The target, bacterial UPF0102 protein A3G24_03390: MNRRGEAAESLAAAFLQARGLTVTERNYRCRFGEIDIVARDGATLVFVEVRRRKSDAFGGPAESITAAKRAKIIRAARHYLSRRRSAPPCRFDAVLIHGEPPRIEWIRNAFGE

The starting design, a 70-residue minibinder: SKEERLKKEAKAILEKYFENAEELLKGIVIYGKNEKNFKELEKALGEYMGPETAKKLMKIVREIIEEEKQ

Predicted complex (target, then binder):
Amino acid sequence: MNRRGEAAESLAAAFLQARGLTVTERNYRCRFGEIDIVARDGATLVFVEVRRRKSDAFGGPAESITAAKRAKIIRAARHYLSRRRSAPPCRFDAVLIHGEPPRIEWIRNAFGE
Amino acid sequence: SKEERLKKEAKAILEKYFENAEELLKGIVIYGKNEKNFKELEKALGEYMGPETAKKLMKIVREIIEEEKQ
């Protein structure tokens, strides 16, 4: 992860908190993958992937979390959940920051198992 | 009010660089109450608006945070 990705993640964290989520953890890593942001939406645990591009291209970031990347995020989320006494409801969201000027888009339920 | 004038000024800066500046400002104020996060936000915003503009914005954000304590 580089400094450009860290900048996008900080803005995403702020944006999600404005939308009522509580950001509880950043940059969770394990041997199966990584999760950019872990947040709560009430009782629901939300795993968030942050994507950033300086320019906007057709078929851009909104559509391009690969199946391989999604599988890694899901496995990392399962590892995160294995550390808990109980498994709350959860979902996978994305935050996209793209275009000029930058536009922040939040996609709820961006992918699932 | 003084708080509302500060928010209007901060929003005007953000609007030059981001859509939904009002919502983003709300998040920056909430997230920036923690000093580590405050510094992180200044750095992050510097990547989008340049370091001098980000410093100017975060100075106003600090004033908003201080006004909310009263």

The target's site spans a helical surface from Arg3 to Arg19, strand residues Val23, Arg26, Ile97, Arg103 and Ile104, and loop residues Pro101 and Pro102. The binder meets it with a loop and its second and third helices. All structures here are computed, so read every effect on binding as a prediction, not a measurement. Each variant is compared with the working design, the best so far.

In which direction does p.Glu19Gln+p.Ile30Leu push predicted binding? Upward, and this becomes the working design. In the binder's loop, Glu19 only grazes the target's Pro102 and Arg103. Neutral Gln19 settles against both and Pro101, hydrogen-bonding to the Pro101 backbone and, through its own backbone, to Pro102. In helix 2, Leu30 remains peripheral, brushing the target's Gln17 and now Ala18. Neither swap can take sole credit.

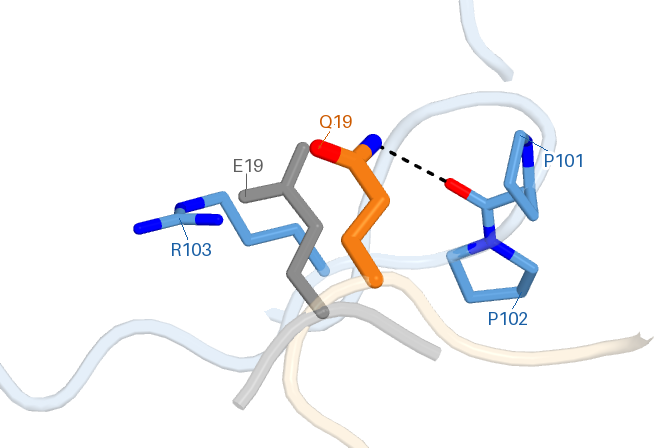
The p.Glu19Gln swap beside target Pro101, Pro102 and Arg103, with old side chains gray, new ones orange and target residues blue throughout the close-ups. These views use one predicted model apiece and draw its polar contacts as dashes; the discussion ignores those that don't recur across predictions.

Is predicted binding lower or higher after p.Lys43Pro? Neither; it is essentially the same, and Lys43 stays. This helix 3 lysine only skims the target's Glu6, and proline makes no lasting contact. Proline can strain a helix, but no cost shows here.

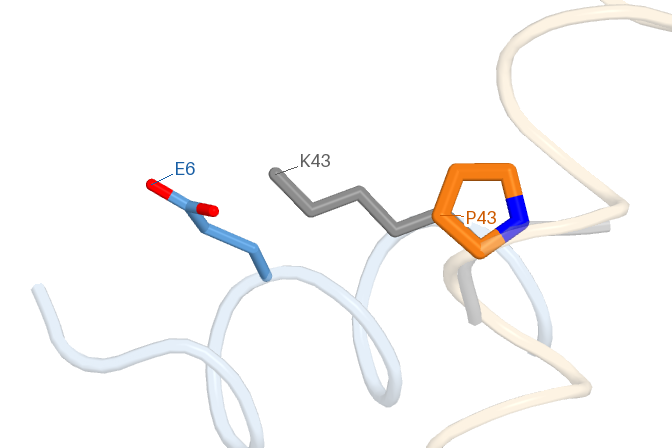
The p.Lys43Pro swap near target Glu6.

Claim: the p.Glu40Phe+p.Leu45Ile variant and the working design are predicted to bind about equally. True or false? False; the variant fares far worse and is dropped. In helix 3, Glu40 forms a salt bridge with the target's Arg26 and a hydrogen bond with Ser10, neither of which phenylalanine can supply. Leu45 rests against the target's Leu11, which Ile45, branching nearer the backbone, hardly reaches. Either loss could be responsible.

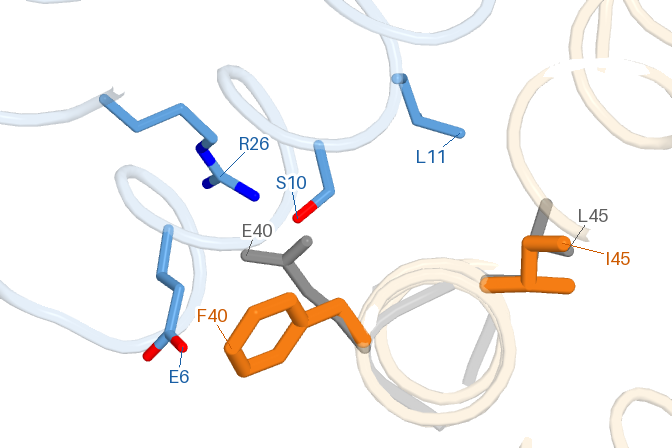
The p.Glu40Phe+p.Leu45Ile swaps with target Glu6, Ser10, Leu11 and Arg26.

How is modeled binding affected by p.Leu24Gln? Very negatively, so Leu24 stays in helix 2. Both side chains lie against the target's Ile104, but a polar amide probably suits that greasy neighbor poorly. Hydrogen bonds also vanish from the binder's Gln19, Asn20 and Glu40, suggesting a wider disturbance.

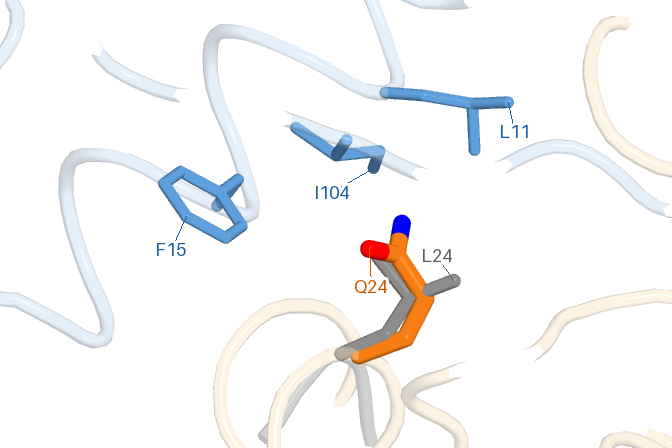
The p.Leu24Gln swap among target Leu11, Phe15 and Ile104.

Which way does p.Gln19Glu+p.Tyr31Leu move predicted binding? Downward, and neither swap is kept. Glu19 trades the hydrogen bonds to the target's proline loop for a salt bridge with Arg103. In helix 2, Leu31 still covers the target's Ala13, Ala14 and Gln17, but lacks tyrosine's hydroxyl and its hydrogen bond to Arg26. The binder's Glu40 also lets go of target Ser10. The two swaps' effects cannot be separated.

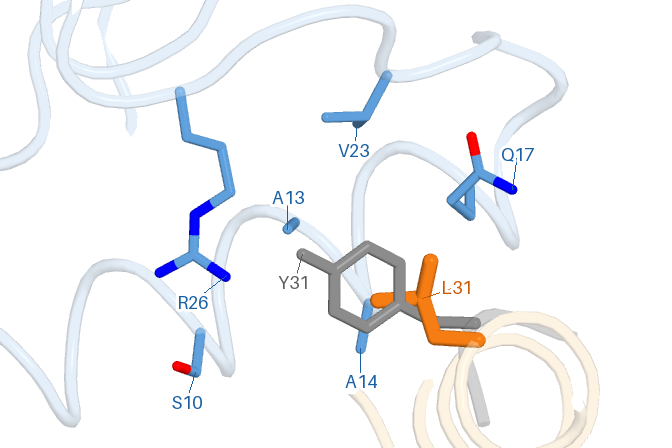
The p.Tyr31Leu swap with target Ala13, Ala14, Gln17 and Arg26.

Is predicted binding lower or higher after p.Glu23Arg+p.Glu47Asp? Much lower, and the variant is set aside. Glu23, in helix 2, pairs with the target's Arg19 and leans on Phe15; Arg23 instead brings positive charge up against Arg19. In helix 3, the shorter Asp47 retains little of glutamate's contact with the target's Arg3 and Ala7. Repulsion is a plausible cause, though both swaps may contribute.

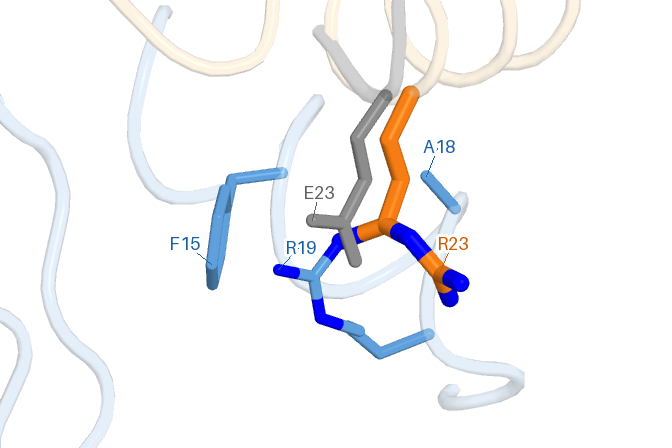
The p.Glu23Arg swap facing target Phe15, Ala18 and Arg19.

True or false: p.Gln19Pro leaves predicted binding about equal to the working design's? True, and Gln19 stays. Proline gives up the hydrogen bonds to the target's Pro101 and Pro102, and the binder's Asn20 and Leu24 lose their hold on target Ile104. The contacts do not explain this tolerance, which cautions against treating Gln19's bonds as essential.

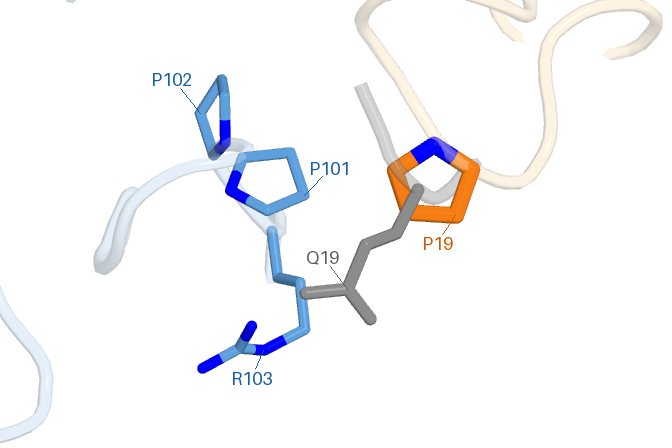
The p.Gln19Pro swap beside target Pro101, Pro102 and Arg103.

What does p.Leu24Phe do to modeled binding? It lowers it sharply, and leucine is retained. The ring keeps leucine's contact with the target's Ile104 and adds Leu11, so lost contact is not the explanation. Perhaps this space cannot comfortably hold a large, rigid side chain.

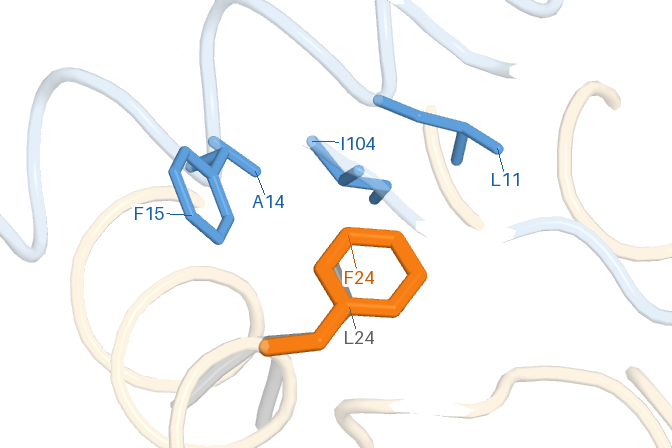
The p.Leu24Phe swap among target Leu11, Ala14, Phe15 and Ile104.

In which direction does p.Glu23His push predicted binding? Downward, so Glu23 stays. Histidine, mostly uncharged, loses the salt bridge to the target's Arg19 and only grazes Phe15 and Ala18. Together with the arginine variant, this suggests that a negative charge matters here.

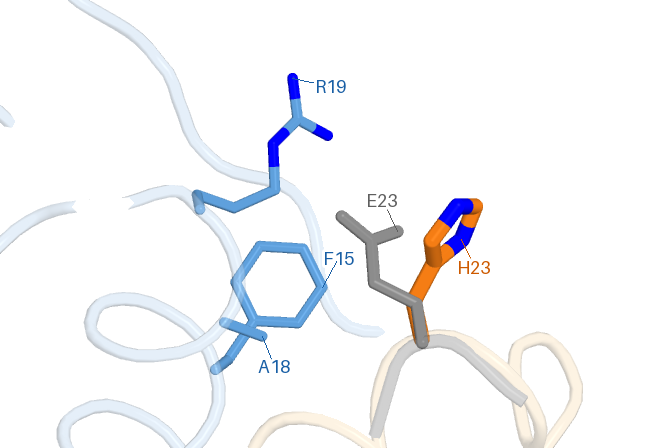
The p.Glu23His swap near target Phe15, Ala18 and Arg19.

Is predicted binding lower or higher after p.Glu47Trp? Essentially unchanged, and the swap is not adopted. Tryptophan lies against the target's Arg3 and Ala7, just as glutamate does. Apparently the charge is dispensable, and extra bulk buys nothing.

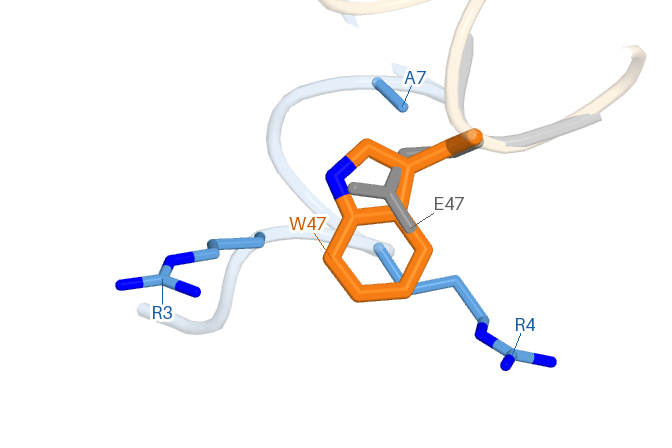
The p.Glu47Trp swap beside target Arg3, Arg4 and Ala7.

Claim: the p.Glu47Val variant and the working design are predicted to bind about equally. True or false? False; the variant does better and becomes the working design. Valine keeps the contact with the target's Ala7 and exchanges Arg3 for Arg4. A compact nonpolar group may fit alanine and the hydrocarbon stretch of arginine more snugly than glutamate or tryptophan does.

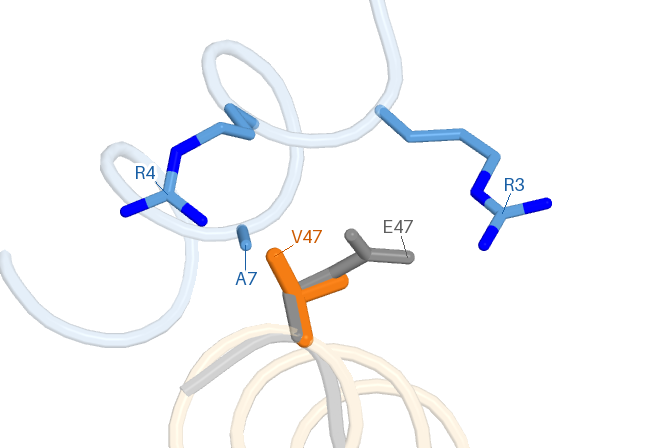
The p.Glu47Val swap beside target Arg3, Arg4 and Ala7.

How is modeled binding affected by p.Tyr48His? Negatively, so Tyr48 remains. From helix 3, tyrosine spans the target's Ala7, Leu11 and Pro102. The smaller, more polar histidine makes only glancing contacts, probably leaving this nonpolar patch poorly covered.

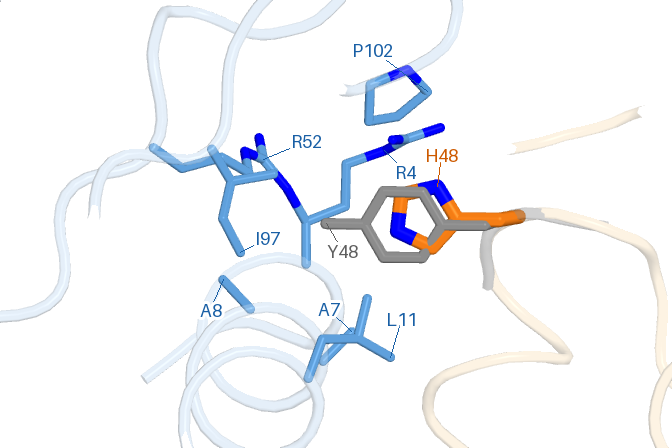
The p.Tyr48His swap with target Arg4, Ala7, Leu11 and Pro102.

Which way does p.Ile28Gln+p.Ala44Val move predicted binding? Steeply downward, and both swaps are discarded. Ile28, in helix 2, has only marginal contact with the target's Ala14, while Ala44, in helix 3, sits against Ala7 and Leu11. The variant cannot be placed on the target with confidence, so its contacts are unknown. Valine might crowd the interface, or glutamine might unsettle the binder's own packing.

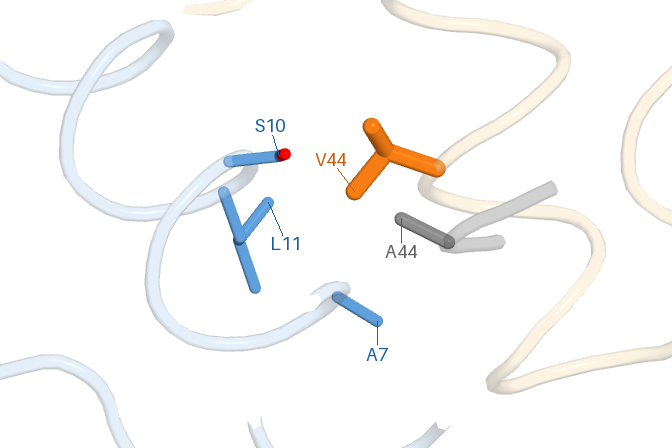
The p.Ala44Val swap near target Ala7, Ser10 and Leu11.

Is predicted binding lower or higher after p.Asn20Gln? Higher, and this is now the working design. In the binder's loop, both amides hydrogen-bond to the backbone of the target's Ile104. Glutamine, one carbon longer, also nestles against Arg103 and Ile104. That added reach probably explains the gain, even though the binder's Leu24 eases away from Ile104.

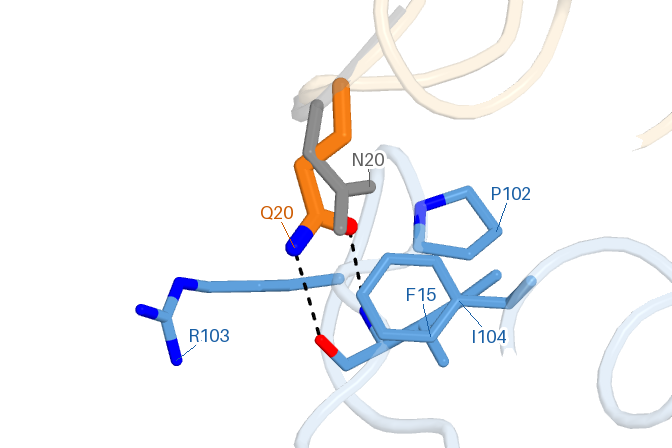
The p.Asn20Gln swap with target Phe15, Pro102, Arg103 and Ile104.

True or false: with Gln20 and Val47 in the binder, p.Leu24Phe leaves predicted binding about equal? False; it is worse, and leucine stays. Leu24 now touches the target's Leu11 and Ile104 only lightly, while phenylalanine presses against both. Again more contact fails to help, possibly because the ring fits awkwardly.

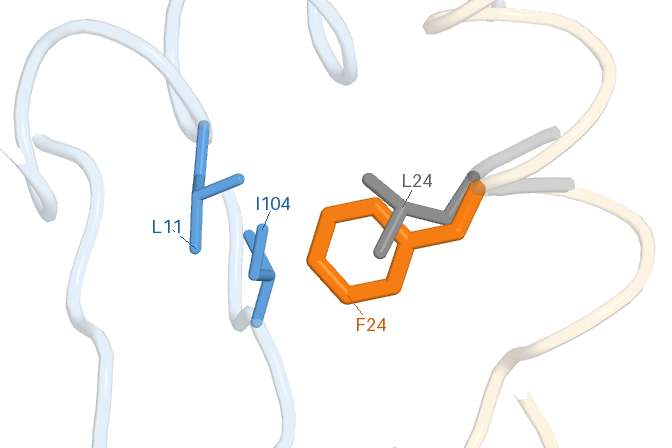
The p.Leu24Phe swap between target Leu11 and Ile104.

How is modeled binding affected by p.Gly27Ser? It isn't, really, and Gly27 is kept. This helix 2 glycine skims the target's Ala14 and Ala18. Serine adds a hydrogen bond to target Arg19, but the binder's Glu23 loses close contact with Phe15 and Arg19, and its Lys26 with Ala18. Gains and losses may cancel.

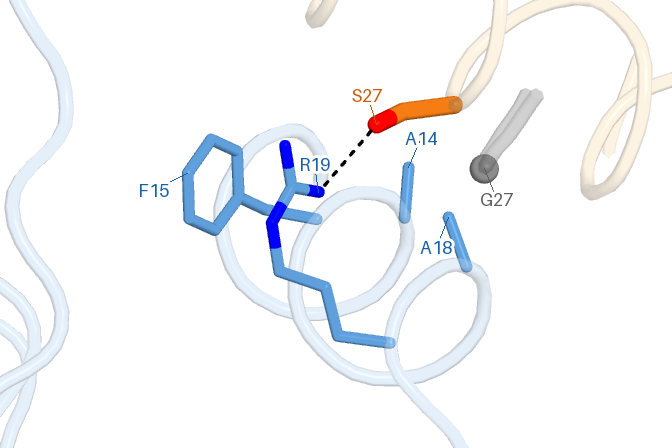
The p.Gly27Ser swap near target Ala14, Phe15, Ala18 and Arg19.

In which direction does p.Leu45Trp push predicted binding? Far downward, so Leu45 stays. Tryptophan preserves the contact with the target's Leu11 and adds a hydrogen bond to Ser10. However, the binder's Gln20 slips off target Arg103, and its Tyr31 off Ala14. Other contacts form, but the large ring may shift the binder into a poorer fit.

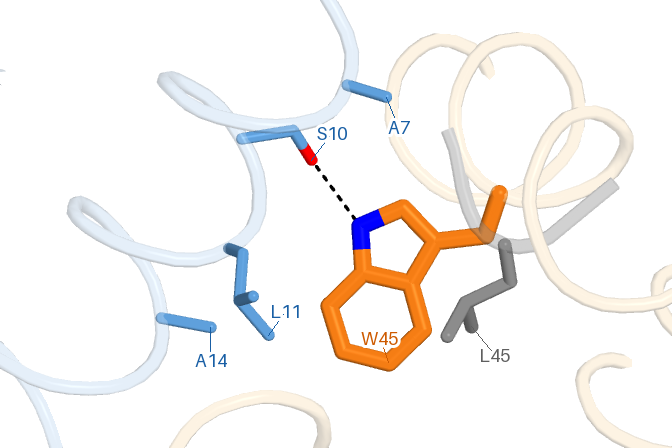
The p.Leu45Trp swap among target Ala7, Ser10, Leu11 and Ala14.

The best design overall carries p.Glu19Gln+p.Asn20Gln+p.Ile30Leu+p.Glu47Val. It is predicted to bind far better than the starting design, with a confidently modeled interface.

Its sequence: SKEERLKKEAKAILEKYFQQAEELLKGIVLYGKNEKNFKELEKALGVYMGPETAKKLMKIVREIIEEEKQ

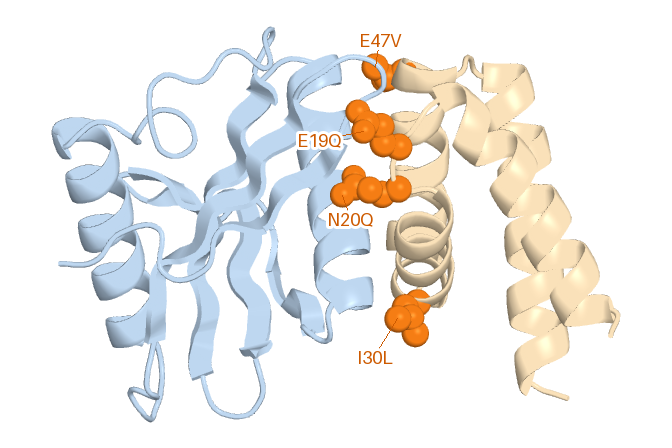
The final complex, with the target pale blue, the binder pale orange and side chains that differ from the start as orange spheres.

For this target, the predictions favor a closely fitted nonpolar center. The binder's Phe18, Ala44, Leu45 and Tyr48 together cover the target's Ala7, Leu11 and Pro102, with compact Val47 against Arg4 and Ala7. Leucine is preferred at binder position 24, near target Ile104. Phe18 is never varied, and Ala44 changes only alongside another swap, so their requirements are less certain.

Around that center, the predictions favor partners for the target's arginines: binder Glu23 for Arg19 and, on evidence from paired swaps, Glu40 and Tyr31 for Arg26. In the binder's loop, Gln20 combines a backbone hydrogen bond with packing along the target's Arg103 and Ile104, while position 19 accepts glutamine or proline.

The models argue against large rings at binder positions 24 and 45, a polar residue at 24, a smaller polar ring at 48, and losing the negative charge at 23. Here an extra contact does not by itself mean better predicted binding.